# Nanobody designs against a Campylobacter HPt domain-containing protein

Target sequence: MGLLEQLEIKYDLDIVGDFLTHFGIMVESLDPLIINLSRKDLFKNNIDELFRIFHNIKSASGFLQLDPIIKLSSLCEDILEEVRSKKNLYESASNELIDWLLLIADQMEIYRRDIENDEIYFHILNPKIIQIPRNLFS

Starting nanobody, numbered sequentially along the chain: QVQLVESGGGLVQAGGSLRLSCAASGSDSKILLMGWYRQAPGKQRDFLAVIFRVGITDYADSVKGRFTISRDNAKNTAYLQMNSLKVEDTAVYYCAAKTPGNLEYTYWGQGTQVTVSS

Predicted structure:
């Protein structure tokens, strides 16, 4: 029994459909926001927007008990909270942070496809994500 | 600012089990991640397992299926359950941690000896 079928048995179809639509929109918005963390004029606003997006992904996935998505978005929140708390002291994100967030975005797209393709299991977490960035700012 | 104290090491027969504990103290910050490493005589310190505050874990291939990392966030304590121990698991085992605000720095414990006899 695949992931999508399990969701549709356990939850209201309208709730599952709304989740997939909103999750897709949020995931598709990530790369432009992340890439532009190198721009001084966009850095602070994009950090705030990324934090809100991952918080929303965590909340929405939590409602449907999608554990890999909950954990990944929670990890992103932990790192972004530190970035957000210090963003006024710096002008841009480091390349290390940008590269790490792009890995996160790729993993979220994989999870999205896992659900939409009715895969039996979520793909494993890319092991490079475990190597959290040491330097957050440039 | 963070102090890590390992416990639970000792002598055990091959095939046996041992549970290590690592208590973190001296910080009012959340511990982002805790990990276990080991160092045998004349060798480099090797990664074994890591657990994040959010519950994500990873393991070295050499210990997958035999070792299990866990943590109690309320106690700031990590555990390493080691099953099916082998003589080559003999080493000093170190706890490691990272905190928010200082991600480039790794806190280390003093280590606890594990000796596996045949």
């Amino acid at each position: 029994m695949g992931l999508l079928e399990q969701l549709e048995i356990k939850y209201d179809l309208d709730i599952v459909g709304d989740f997939l639509t909103h999750f897709g929109i949020m995931v598709e918005s990530l790369d432009p926001l992340i890439i532009n963390l190198s721009r001084k004029d966009l850095f602070k606003n994009n950090i705030d927007e990324l934090f809100r997006i991952f918080h929303n992904i965590k909340s929405a996935s939590g409602f449907l008990q999608l554990d890999p998505i909950i954990k990944l978005s929670s990890l992103c929140e932990d790192i972004l909270e530190e970035v957000r708390s210090k963003k006024n002291l710096y002008e841009s994100a480091s390349n290390e942070l940008i590269d790490w967030l792009l890995l996160i975005a790729d993993q979220m797209e994989i999870y999205r496809r896992d659900i939409e393709n009715d895969e039996i299991y979520f793909h494993i977490l890319n092991p490079k994500i475990i190597q959290i960035p040491r330097n957050l700012f440039s | 600012q963070v102090q890590l104290v390992e416990s639970g090491g000792g002598l055990v027969q091959a095939g046996g089990s041992l549970r290590l504990s690592c208590a973190a103290s001296g910080s009012d910050s959340k511990i982002l991640l805790m990990g276990w490493y080991r160092q045998a005589p004349g060798k480099q310190r090797d990664f074994l397992a890591v657990i994040f505050r959010v519950g994500i874990t990873d393991y070295a291939d050499s210990v997958k299926g035999r070792f299990t990392i866990s943590r109690d966030n309320a106690k700031n304590t990590a555990y390493l359950q080691m099953n099916s121990l082998k003589v080559e698991d003999t080493a000093v085992y170190y706890c490691a941690a990272k905190t928010p605000g200082n991600l480039e720095y790794t806190y280390w414990g003093q280590g606890t000896q594990v000796t596996v006899s045949s």

All structures here are computed, and each effect on binding is a judgment from the modelled interface rather than a measurement.

## Design 1: F52L

In the starting nanobody, our first working design, F52 of CDR2 rests against target L75, I130 and I132. What does leucine do here?

Result: F52L is predicted to be deleterious. Leucine reaches only L75, and binder G101 loses its backbone hydrogen bond to target K86. Reduced nonpolar contact may be the cost in this setting.

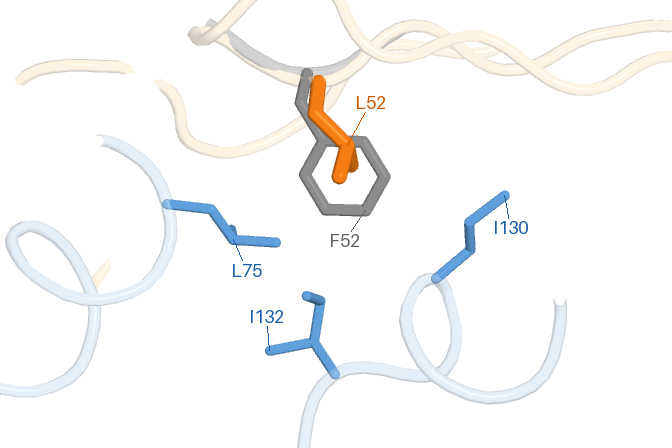
F52L beside target L75, I130 and I132, with the old side chain gray, the new one orange and target residues blue. Each close-up shows one of several predicted models, with close polar atoms joined by dashes; the text counts only contacts that most of the models share.

## Design 2: L103F

L103, in CDR3, contacts target L136. How does an aromatic replacement fare?

Result: It is predicted to destabilize the complex severely. No reliable pose emerges, so contacts cannot show why, though the rigid ring may fit poorly.

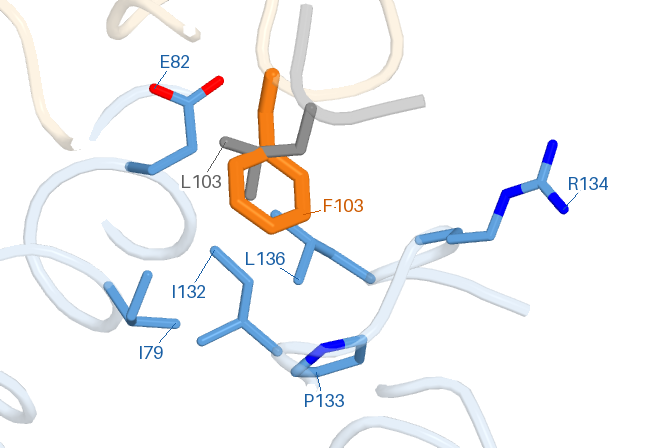
L103F with target I132, P133, R134 and L136.

## Design 3: I56L

I56 of CDR2 lies against target K71, L75 and L125. Does its isomer behave differently?

Result: I56L is predicted to be deleterious. Leucine touches the same residues, so the contacts leave the difference unexplained.

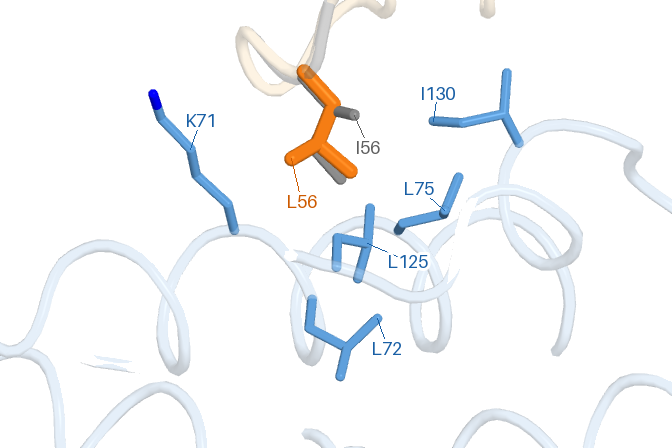
I56L with target K71, L75, L125 and I130.

## Design 4: V54R and L103Y

V54 of CDR2 meets target S74 and L75, while L103 meets target L136. What follows from installing arginine and tyrosine together?

Result: The pair is predicted to destabilize the complex, and the nanobody docks differently. R54 forms salt bridges with target D31 and D106. Y103 lies against target N95, I98, D99 and L102, with backbone hydrogen bonds to S38 and N95 and another hydrogen bond to D99. These contacts belong to a different pose, and neither replacement can be blamed alone.

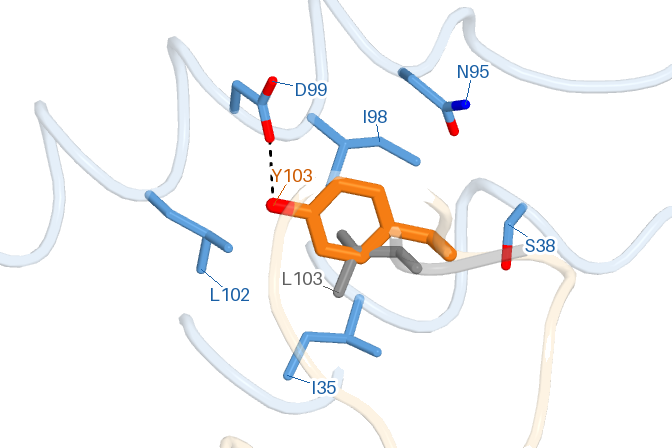
L103Y with target S38, N95, I98, D99 and L102, the earlier binder laid onto this design's pose.

## Design 5: D58L

D58 of CDR2 touches target I130. What happens when a nonpolar side chain faces this nonpolar neighbor?

Result: D58L is predicted to be strongly deleterious, leaving no dependable pose. Aspartate may have a role that its target contact does not reveal.

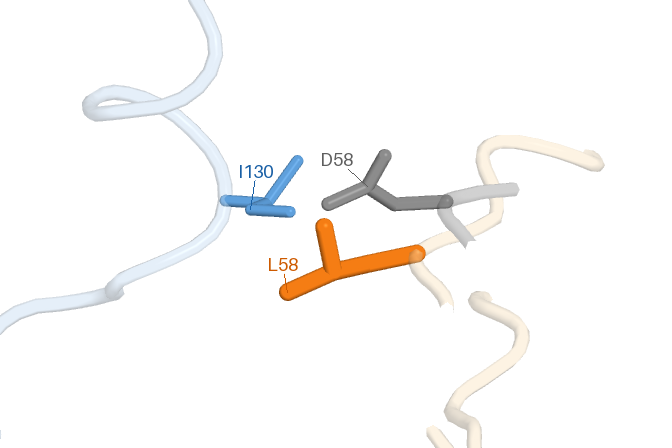
D58L beside target I130.

## Design 6: P100L

P100 of CDR3 only grazes target E82. What is the effect of leucine?

Result: P100L is predicted to stabilize the complex and enters the working design. L100 settles against target D78, probably helped by its longer reach and freer backbone.

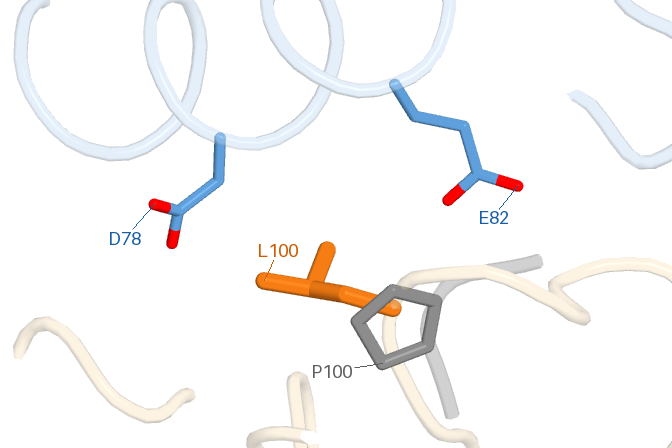
P100L with target D78 and E82.

## Design 7: V54L

V54 sits against target S74 and L75. How does one more carbon affect it?

Result: The replacement is predicted to be highly deleterious, and no pose is trustworthy. Space beside this target helix may be tight, which would also fit the altered docking with R54.

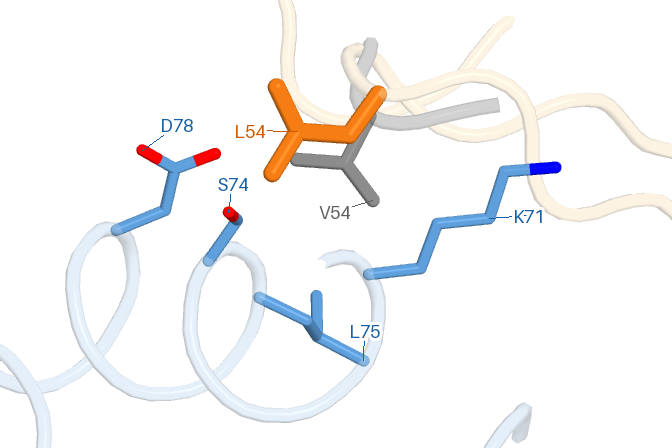
V54L laid onto the earlier design's pose, with target K71, S74, L75 and D78.

## Design 8: F52M

F52 still spans target L75, I130 and I132. What does flexible methionine make of this patch?

Result: F52M is predicted to destabilize the complex greatly. Methionine keeps I130 and I132 but loses L75, the contact leucine retained, suggesting that L75 is an important partner.

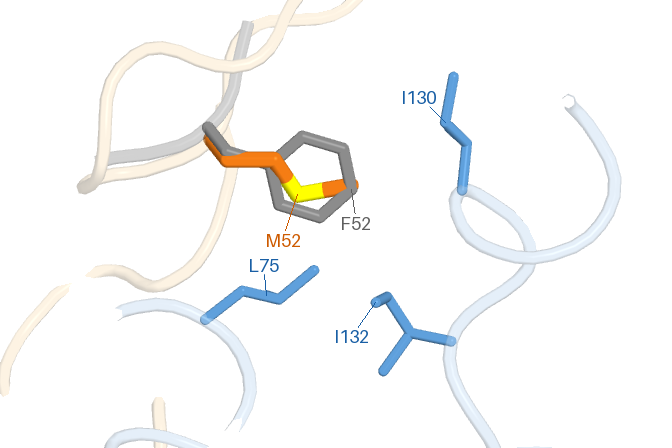
F52M with target L75, I130 and I132.

## Design 9: L32N and F52N

L32 of CDR1 contacts target I132, and F52 contacts target L75, I130 and I132. How do two asparagines fare?

Result: Together they are predicted to be strongly deleterious, with no credible pose. Polar amides probably suit this greasy patch poorly, though their separate effects are unknown.

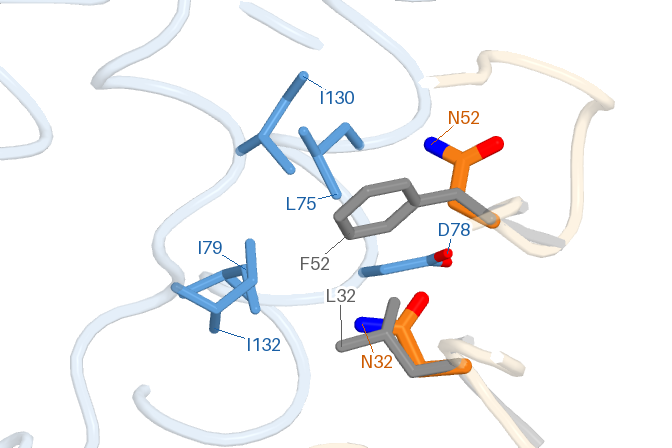
F52N and L32N laid onto the earlier design's pose, with target L75, I130 and I132.

## Design 10: F52L and T106E

F52 covers target L75, I130 and I132, whereas T106 of CDR3 has no consistent target contact. What do these replacements do in a design carrying L100?

Result: The combination is predicted to be beneficial, and both join the working design. L52 touches only L75, E106 has no stable partner, and binder L103 loses a contact with target E82, so the contacts do not explain the gain. F52L was predicted to be deleterious in design 1, but both L100 and E106 have arrived since, so no single replacement earns the credit.

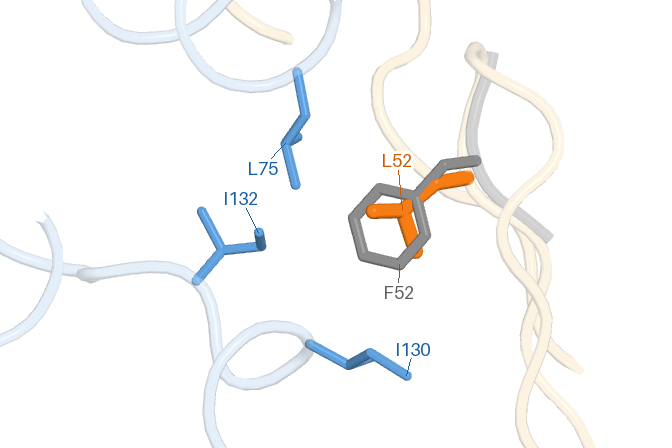
F52L with target L75, I130 and I132.

## Design 11: L52I

L52 now rests on target L75 alone. What if its branch moves closer to the backbone?

Result: L52I is predicted to destabilize the complex, although isoleucine keeps L75 and adds target I130. Shape may matter more here than additional contact.

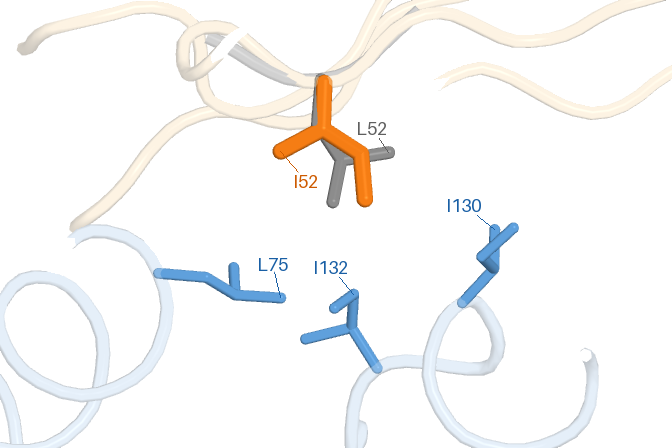
L52I with target L75, I130 and I132.

## Design 12: R53S

R53 of CDR2 forms a salt bridge with target D78. What does a small, uncharged serine change?

Result: R53S is predicted to be beneficial and stays in the working design. Serine scarcely reaches D78, but binder K30 of CDR1 now lies against it and forms a salt bridge, while L100 gains target I79. Removing arginine may make room for a better placed positive charge.

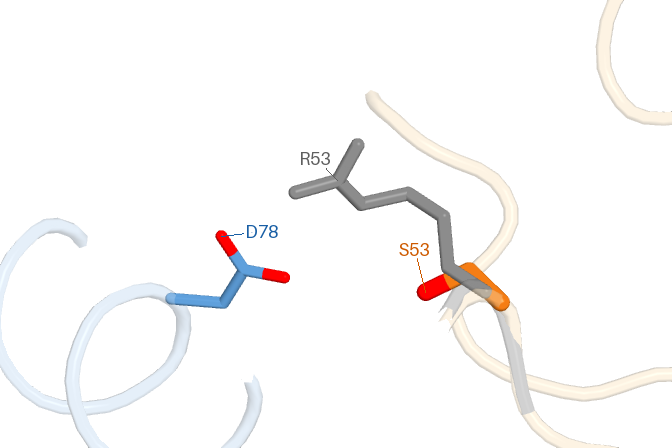
R53S beside target D78.

## Design 13: I56N

In the working design, I56 contacts target K71, L125 and I130. How does a polar residue of similar size compare?

Result: The replacement is predicted to destabilize the complex sharply. N56 retains only L125. Binder V54 loses target S74, and L100 loses target I79 and E82. New contacts, from L52 to target I130 and from L103 and the G101 backbone to target E82, apparently do not compensate. Taken with I56L, this suggests a need for both isoleucine's nonpolar character and its shape.

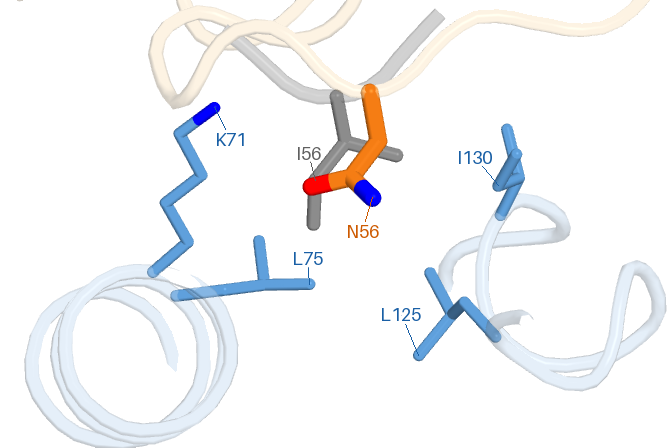
I56N with target K71, L75, L125 and I130.

## Design 14: K98R and G101D

In CDR3, K98 sits near the like charge of target R134, and G101 brushes target E82 and K86. What do arginine and aspartate bring?

Result: The pair is predicted to stabilize the complex, and the working design takes both. R98 remains near R134's charge but now lies against that residue and hydrogen-bonds to the backbone of target I132 and P133. D101 makes a backbone hydrogen bond to K86.

Binder E104 also gains a backbone-to-backbone hydrogen bond with R134, L32 gains target L75, and L33 gains target I132. The added bonds plausibly outweigh the repulsion, but neither replacement is tested alone.

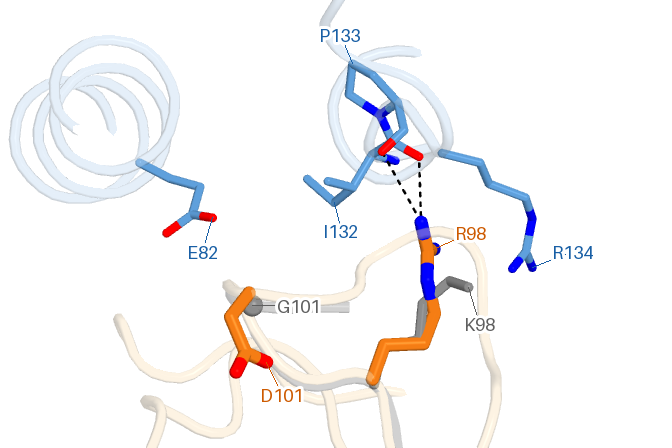
K98R and G101D with target E82, I132, P133 and R134.

## Design 15: L32Y

L32 now touches both target L75 and I132. What does tyrosine do between them?

Result: L32Y is predicted to be severely deleterious. Tyrosine loses both partners and only skims target I79. Binder K30, L33 and V54 also lose packing against target D78, I132 and K71, respectively. The ring probably fits poorly and displaces its neighbors.

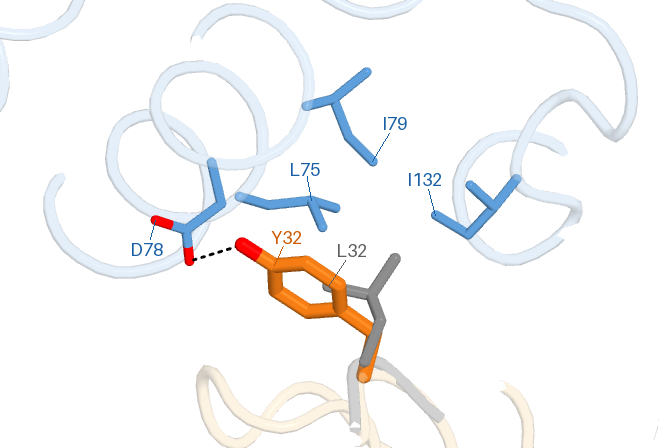
L32Y with target L75, D78, I79 and I132.

## The resulting nanobody

The best overall is design 14, carrying F52L, R53S, K98R, P100L, G101D and T106E. Its interface is modelled with confidence, and it is predicted to be far more stabilizing than the starting one.

Final sequence: QVQLVESGGGLVQAGGSLRLSCAASGSDSKILLMGWYRQAPGKQRDFLAVILSVGITDYADSVKGRFTISRDNAKNTAYLQMNSLKVEDTAVYYCAARTLDNLEYEYWGQGTQVTVSS

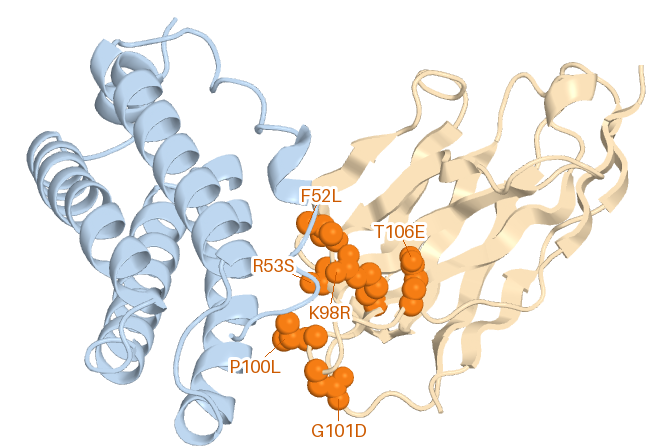
The whole final complex, with the target pale blue, the binder pale orange and side chains that differ from the start as orange spheres.

## What this target wants from a binder

The predictions favor closely fitted aliphatic side chains over target L75, L125, I130 and I132. Binder L32, L33, L52, V54 and I56 cover this patch, with D58 beside I130. Leucine at 52 is favored only in the design that also carries L100 and E106.

Along the target's acidic helix face, they favor leucine at binder position 100, against D78, I79 and E82, and a small residue at 53, with K30 pairing with D78. Binder D101 adds a backbone hydrogen bond to target K86.

At the target's I132 to L136 loop, the favored design uses L103 for nonpolar contact and R98 and the E104 backbone for hydrogen bonds to the target's main chain. Binder E106 forms a salt bridge with target R134 in the final model.

The predictions disfavor aromatic rings at binder positions 32 and 103, larger residues at 54, leucine at 58, methionine or isoleucine at 52, and asparagine on the nonpolar patch. Even leucine for isoleucine at 56 is predicted to be deleterious, so fit appears to matter as much as hydrophobicity.